Engineer: The target is a DUF1877 domain-containing protein from Bacillales.

Target sequence: MGMVGAYMRVSSEELTELLQEPDRFEELLEDEERQTDIDKAWHGLYFLLTGETDLDEIDRHSLGKAVFGGDVIDGETGLAYLTPREVEDLSTRLQYIELEALEARYDVTTMNEQELYPFEREWGLEEKQYLLDQFNELKRVFAQASREREALVTWIG

Starting minibinder: SEEARRELLRLVARIMDALSRDPYAMGPGVFFREFQREKKRGEKSLDELIDMAMDFLEERYEDADEEEREIIDEYYEELERFRRRH

Predicted structure:
Amino acid sequence: MGMVGAYMRVSSEELTELLQEPDRFEELLEDEERQTDIDKAWHGLYFLLTGETDLDEIDRHSLGKAVFGGDVIDGETGLAYLTPREVEDLSTRLQYIELEALEARYDVTTMNEQELYPFEREWGLEEKQYLLDQFNELKRVFAQASREREALVTWIG
Amino acid sequence: SEEARRELLRLVARIMDALSRDPYAMGPGVFFREFQREKKRGEKSLDELIDMAMDFLEERYEDADEEEREIIDEYYEELERFRRRH
Repeated sequence: MGMVGAYMRVSSEELTELLQEPDRFEELLEDEERQTDIDKAWHGLYFLLTGETDLDEIDRHSLGKAVFGGDVIDGETGLAYLTPREVEDLSTRLQYIELEALEARYDVTTMNEQELYPFEREWGLEEKQYLLDQFNELKRVFAQASREREALVTWIG
Repeated sequence: SEEARRELLRLVARIMDALSRDPYAMGPGVFFREFQREKKRGEKSLDELIDMAMDFLEERYEDADEEEREIIDEYYEELERFRRRH
């Protein structure tokens, strides 16, 4: 249980239809094959990618869009999206990030003091490896969508 | 106090985690990010932050099924206890 950062791969046509009728997303959710997630890692990865702990600054960093998506589809559900071009650009940038460079940004003091979600366990050594594992999942979903020239729909669920 | 604010954030996270029951339970995630933002801004009092969480639960209660209503009842009471302690 928990608030999970989730992604759905969609075609450009599906994205266009969704933007016109957001309620159709419920139909897309039945297709689990196109869904993946980064579990509860969204806040931690946002910090590692952007250096920001404050979610009010999401639009200031383009790499933060890999976590929370770009433009909003529906504010009540928090659905957001990335176009196929945005996915391709982000996938390229994510591939250039060495795991060791990302690992070097892990800052136990900041992450615990700034109360990055989730809170049931303090950020420590096991949590670092967890974030690195979820970063690899993030790279995989973007690479897959990029290869297929797909858009991504994002949400926290 | 700052300690009370941290304790409230953890309680609200537990509440939203419990309400995140399936992929369609996106509202808790939206609310939680808004709650984090408001707490960090520091413009709301502890009571106002508690009200914010209670208001979310009240709005959700009207359309909730029996199982979700039981979760909400339990956590609403816990928020009331939290308010009395602080």

Analyst: Every structure and binding outcome discussed here is computed, not measured.

Engineer: What does M26L do in the binder's second helix?

Analyst: It underperforms the starting template in silico. Methionine touches the target's F25, T77, L79 and W155, while leucine keeps only T77 and W155. The shorter, branched side chain probably cannot span this hydrophobic patch.

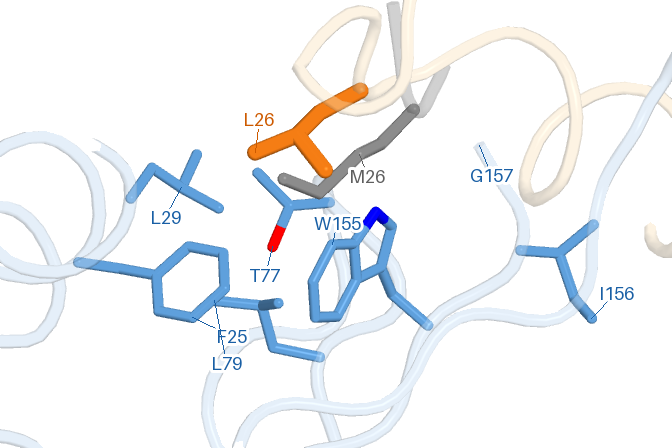
M26L near target F25, T77, L79 and W155, with the old side chain gray, the new one orange and target residues blue. Each close-up shows one of several predicted models, with close polar atoms joined by dashes; the description keeps to bonds found in a majority of the models.

Engineer: How about A25S in the binder's loop, with G27K in helix 2?

Analyst: This mutant outperforms the template in silico and replaces it. S25 only grazes target I156 and G157, and K27 brushes target E76, where glycine had no steady contact. Charge attraction might help, but such light contacts explain little.

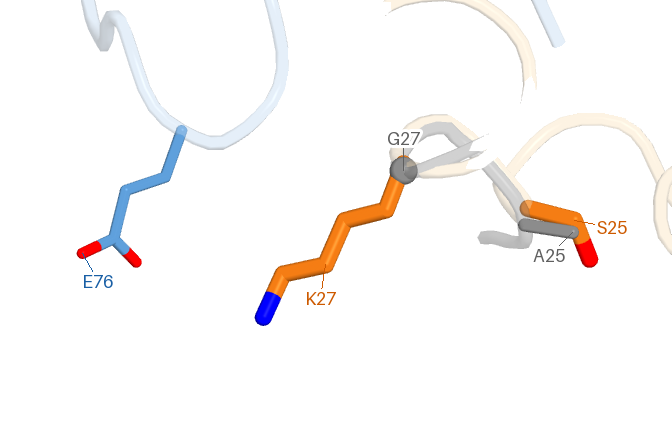
A25S and G27K, with target E76.

Engineer: And S20D in the loop, with V30L in helix 2?

Analyst: The pair underperforms heavily in silico. S20 rests against target M3 and V30 against target T77, but the mutant cannot be placed reliably, so its contacts offer no explanation.

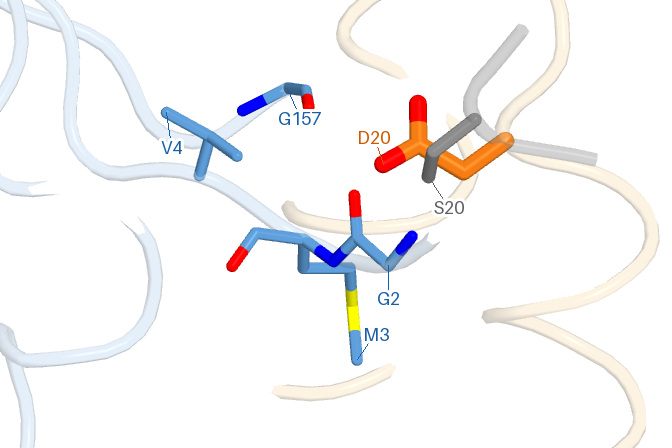
S20D near target G2, M3, V4 and G157.

Engineer: What about R6N in helix 1, with F32Y in helix 2?

Analyst: In silico it outperforms the template, and both swaps carry forward. N6 still touches target E115, without arginine's salt bridge. Y32 keeps phenylalanine's contacts with target M3, Y117 and F119 and adds W42. Fuller aromatic packing may help, though neither swap is isolated.

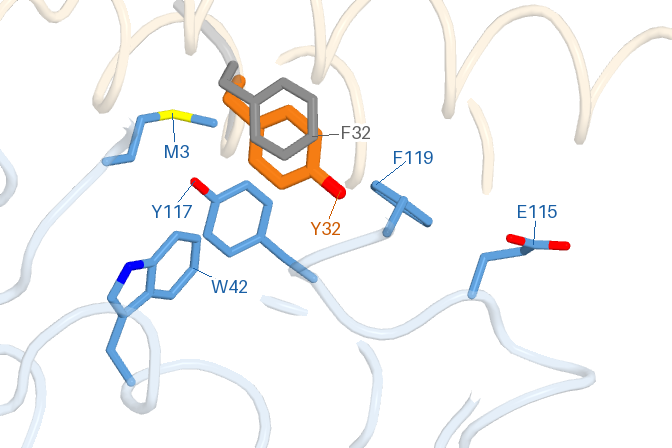
F32Y among target M3, W42, Y117 and F119.

Engineer: What happens with K27A and R33D, both in helix 2?

Analyst: They underperform by a wide margin in silico. In the template, K27 lies against target E76, and R33 against target L55 and F68. The mutant has no dependable pose, but a short, charged aspartate plausibly suits those hydrophobic partners poorly.

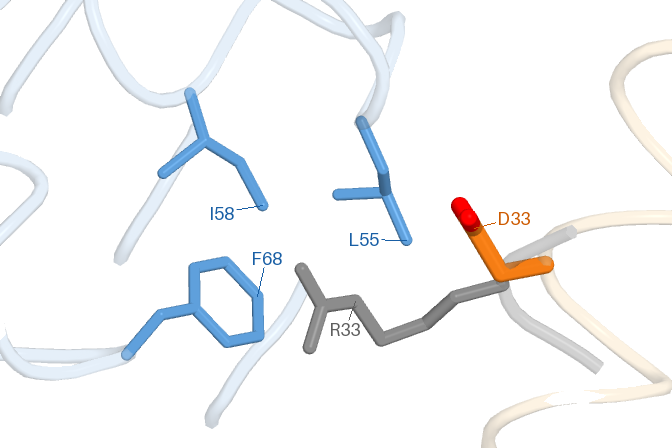
R33D near target L55, I58 and F68.

Engineer: And L9K in helix 1, together with M26V?

Analyst: That mutant greatly underperforms in silico. Position 9 trades packing against target F119 for a salt bridge with E115. Valine at 26 loses target F25 and L79, as leucine did. Lost hydrophobic contact at either site could be responsible.

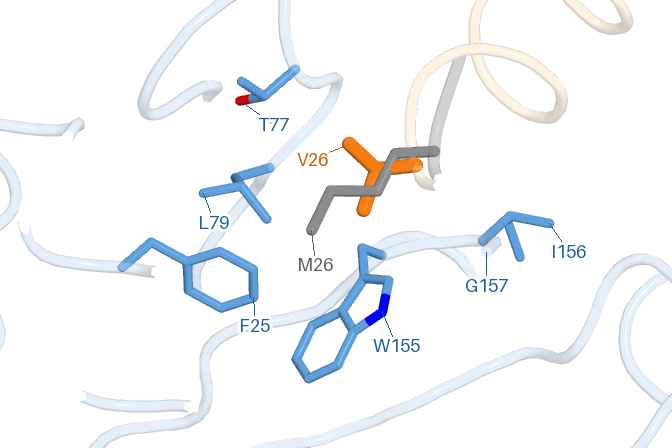
M26V near target F25, T77, L79 and W155.

Engineer: How do K27E and Q36H fare in helix 2?

Analyst: They roughly match the template in silico and are not kept. H36 exchanges glutamine's hydrogen bonds to the target backbone at T53 and L55 for packing against H43, while still touching L55. E27 hardly reaches target E76, and the tolerated charge reversal suggests lysine is not essential.

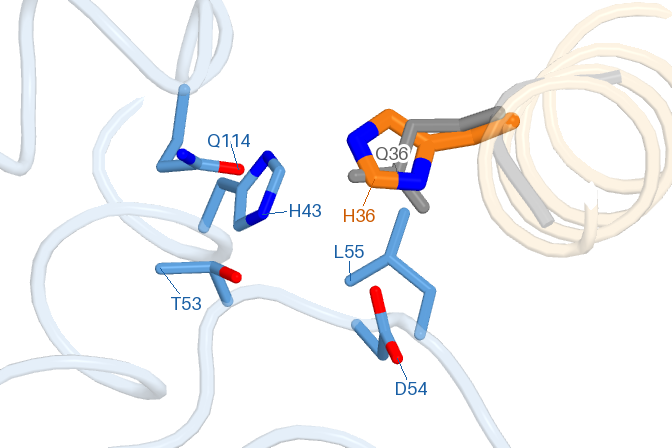
Q36H near target H43, T53 and L55.

Engineer: What does V30A do alone?

Analyst: It makes little difference in silico, so valine stays. Alanine still touches target T77, suggesting that a small side chain is enough there.

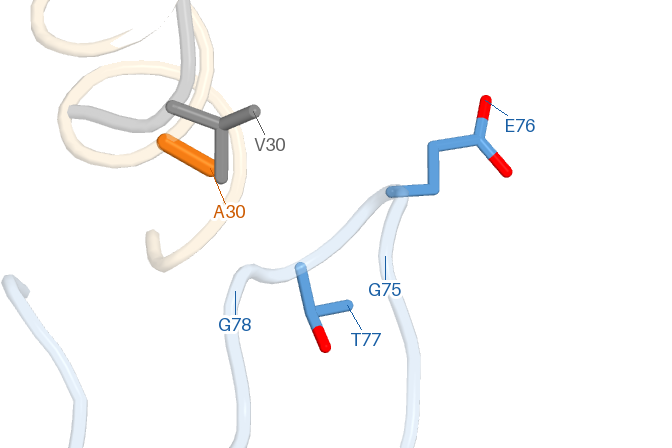
V30A beside target E76, T77 and G78.

Engineer: And Q36Y alone?

Analyst: It outperforms in silico and becomes the template. Tyrosine gives up glutamine's hydrogen bonds to the target backbone at T53 and L55, but lies against H43 and L55 and hydrogen-bonds to the backbone of Q114. A ring with a polar tip seems to suit this mixed surface. Binder R37 also gains a hydrogen bond to the target's L55 backbone.

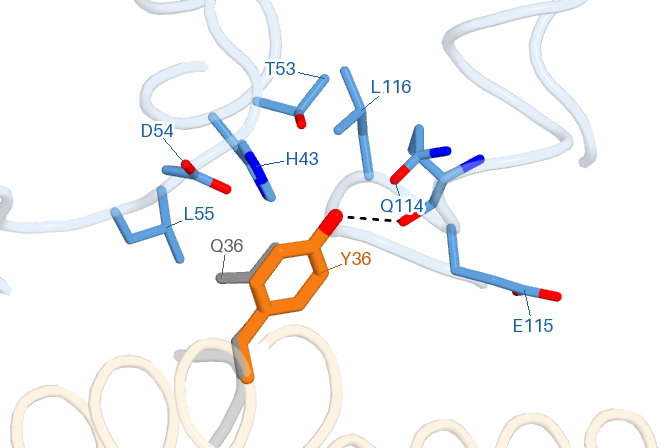
Q36Y near target H43, L55 and Q114.

Engineer: What about A13W in helix 1, with Y36Q?

Analyst: In silico, this mutant underperforms severely. Alanine touches only target F119, whereas tryptophan spreads across E115 through E120, and binder L9 and R10 both lose F119. The bulky ring may displace its neighbors. Y36Q also undoes the earlier gain, dropping target H43 and Q114, so tryptophan cannot take all the blame.

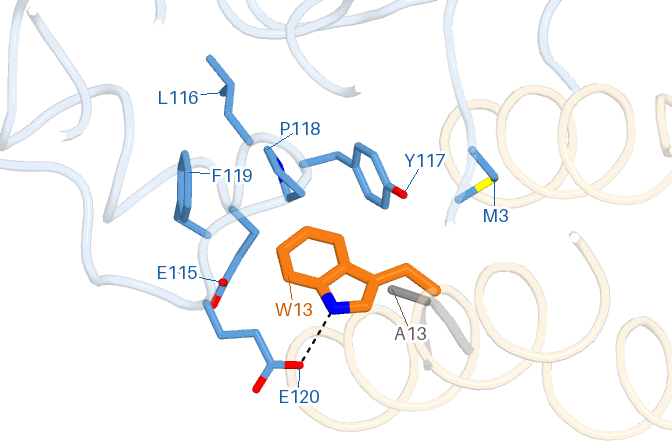
A13W beside target E115 through E120.

Engineer: How does R33V with Y36I compare?

Analyst: It underperforms the template in silico. V33 retains target W42 and L55 but loses I156. I36 keeps only target L55, without the H43 contact or the Q114 hydrogen bond. Both replacements may lack reach, and isoleucine has no polar tip.

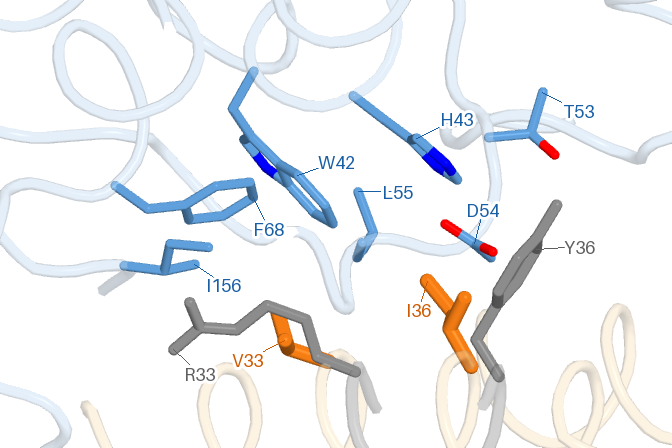
Y36I and R33V near target W42, H43, L55 and I156.

Engineer: And R33M by itself?

Analyst: The result is about level in silico, and arginine remains. Methionine keeps target W42 and L55 and touches F68 instead of I156. This suggests that arginine's long hydrocarbon stem matters more here than its charge.

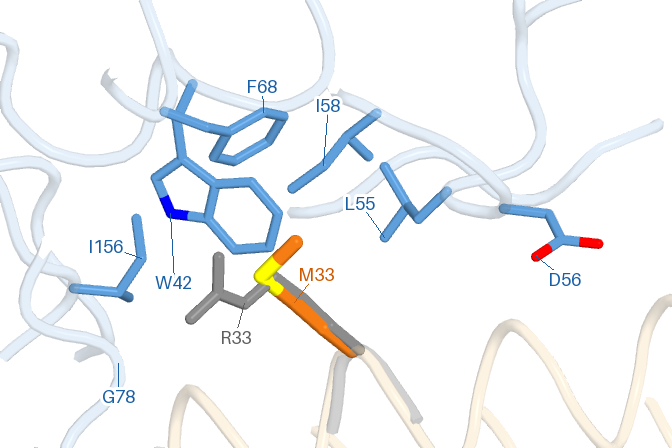
R33M near target W42, L55, F68 and I156.

Engineer: What do S20F and R21E do in the loop?

Analyst: Together they underperform in silico. Serine sits against target G2, while phenylalanine only skims M1. Position 21 makes marginal contact either way. Binder P23 also loses its backbone hydrogen bond to target W155, so the swaps may unseat the loop.

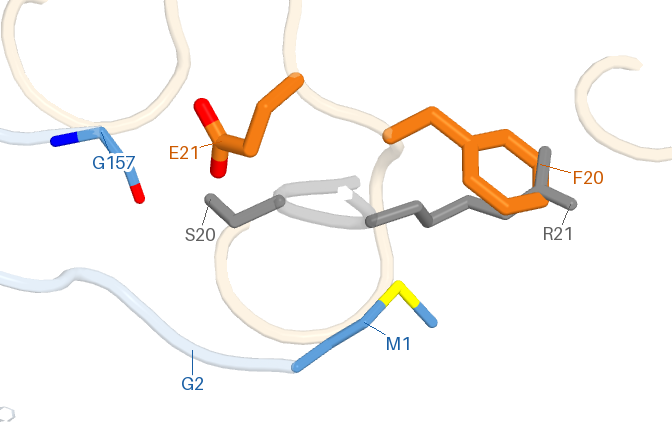
S20F and R21E near target M1, G2 and G157, with the old binder laid onto the new pose.

Engineer: What about R37H in helix 2?

Analyst: It performs much like the template in silico and is not adopted. Arginine's packing and hydrogen bond at target L55 give way to contacts with D54 and D56, including a hydrogen bond to D54. The exchange appears even.

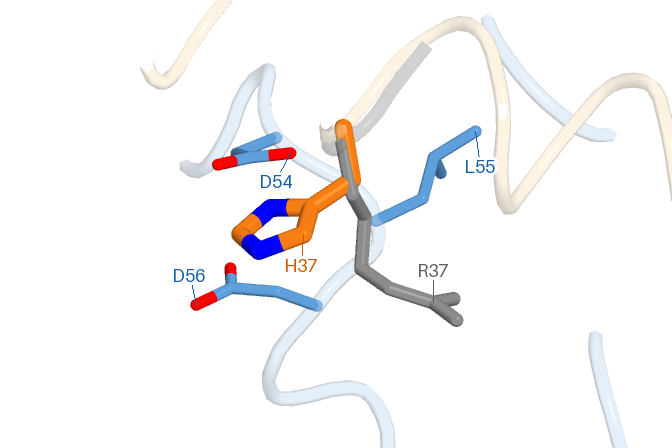
R37H beside target D54, L55 and D56.

Engineer: And P23K in the loop?

Analyst: Essentially a tie in silico, so proline stays. The hydrogen bond to target W155 survives, presumably because it uses the binder's backbone. Lysine adds one to target Q35, with no evident benefit.

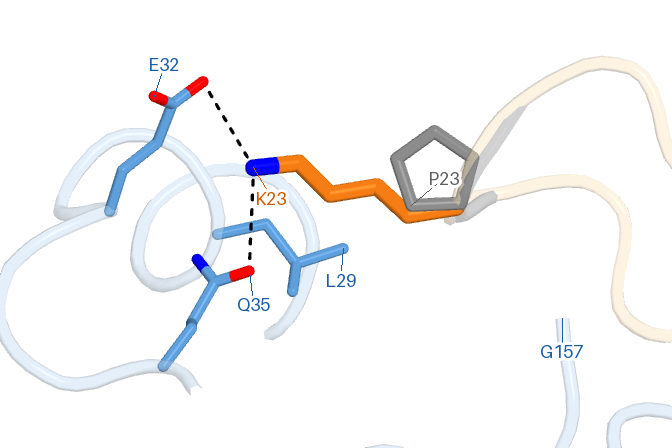
P23K near target L29, E32 and Q35.

Engineer: How about D17L in helix 1, with S20E?

Analyst: This pair underperforms sharply in silico. D17 touches target G2 and hydrogen-bonds to Y117, while leucine instead meets the target's M1, K40, P118 and E120. E20 loses target G2, and binder P23, Y32 and R33 lose W155, F119 and W42, respectively. The disturbance seems to spread, though either swap could start it.

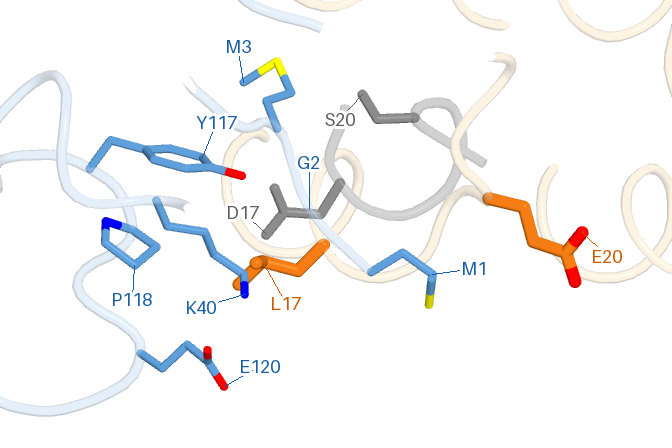
D17L and S20E near target M1, G2, K40, Y117, P118 and E120.

Engineer: What happens with L9F and Y36H?

Analyst: The mutant underperforms in silico. F9 keeps target F119 but loses E115. H36 touches target D54 and L55, giving up H43 and the Q114 hydrogen bond, and binder Y32 loses target F119. Removing Y36 is a plausible cause, but L9F may contribute.

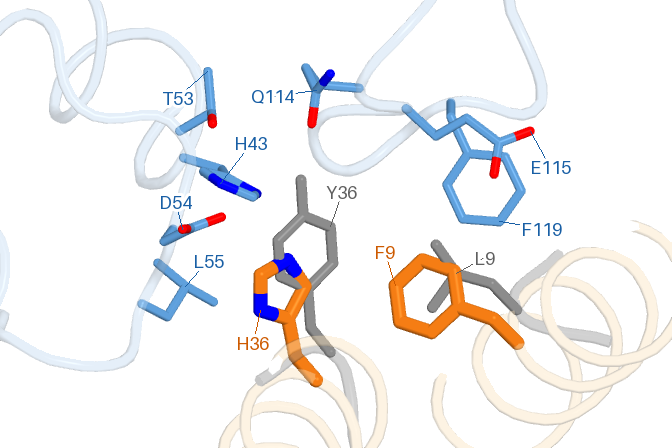
Y36H and L9F near target H43, D54, L55, Q114, E115 and F119.

Engineer: And N6R with S25A?

Analyst: These reversions come out about even in silico, leaving the template unchanged. R6 regains its salt bridge to target E115 and hydrogen-bonds to the backbone of N112 and E113. However, binder R10 loses its own bridge to E115, and binder A13 and Y32 lose target F119, perhaps cancelling the gain. Position 25 stays peripheral.

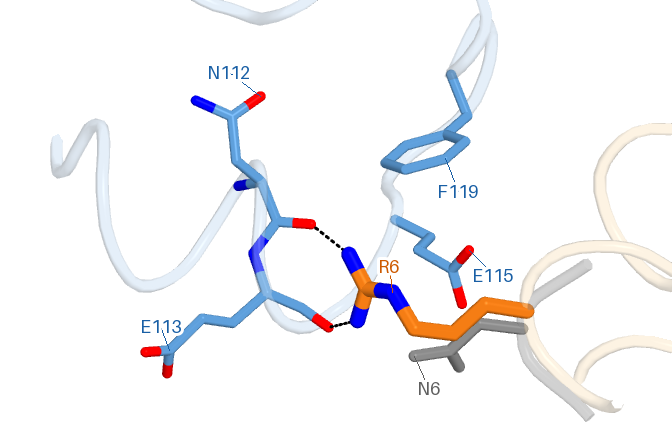
N6R near target N112, E113, E115 and F119.

Engineer: Which design is best overall?

Analyst: The template carrying R6N, A25S, G27K, F32Y and Q36Y. It far outperforms the start in silico, with a confidently predicted interface.

Its sequence: SEEARNELLRLVARIMDALSRDPYSMKPGVFYREFYREKKRGEKSLDELIDMAMDFLEERYEDADEEEREIIDEYYEELERFRRRH

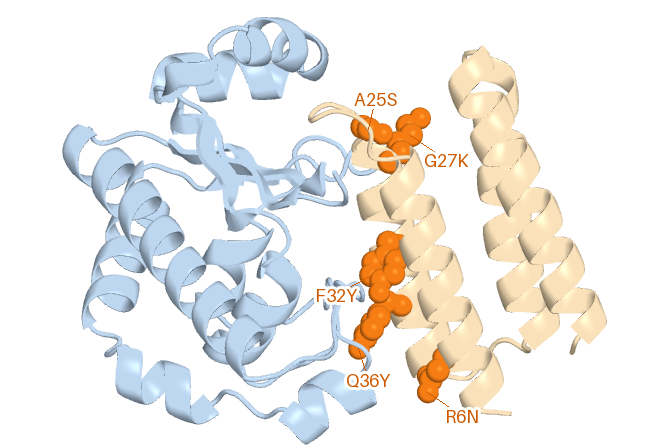
The whole final complex, with the target pale blue, the binder pale orange and side chains that differ from the start as orange spheres.

Engineer: What does this target want from a binder?

Analyst: The predictions favor aromatic and long side chains along binder helix 2. Tyrosine at 36 has the clearest support, meeting target H43, L55 and the Q114 backbone. Methionine at 26 reaches target F25 and W155, and either arginine or methionine at 33 covers target W42 and L55. Binder Y32 sits among target M3, W42, Y117 and F119, although its benefit is only seen in a pair.

Elsewhere in the binder, they favor keeping L9, R10 and a small A13 around target F119, D17 hydrogen-bonded to target Y117, and a small S20 beside the target's N-terminus. Binder positions 23, 30 and 37 tolerate lysine, alanine and histidine, respectively.

The predictions argue against shorter, branched residues at 26. With less certainty, since the swaps come in pairs, they also disfavor lysine at 9, bulk at 13, leucine at 17, acidic or large residues at 20, and aspartate at 33. New contacts appear to offer little when they cost the existing hydrophobic packing.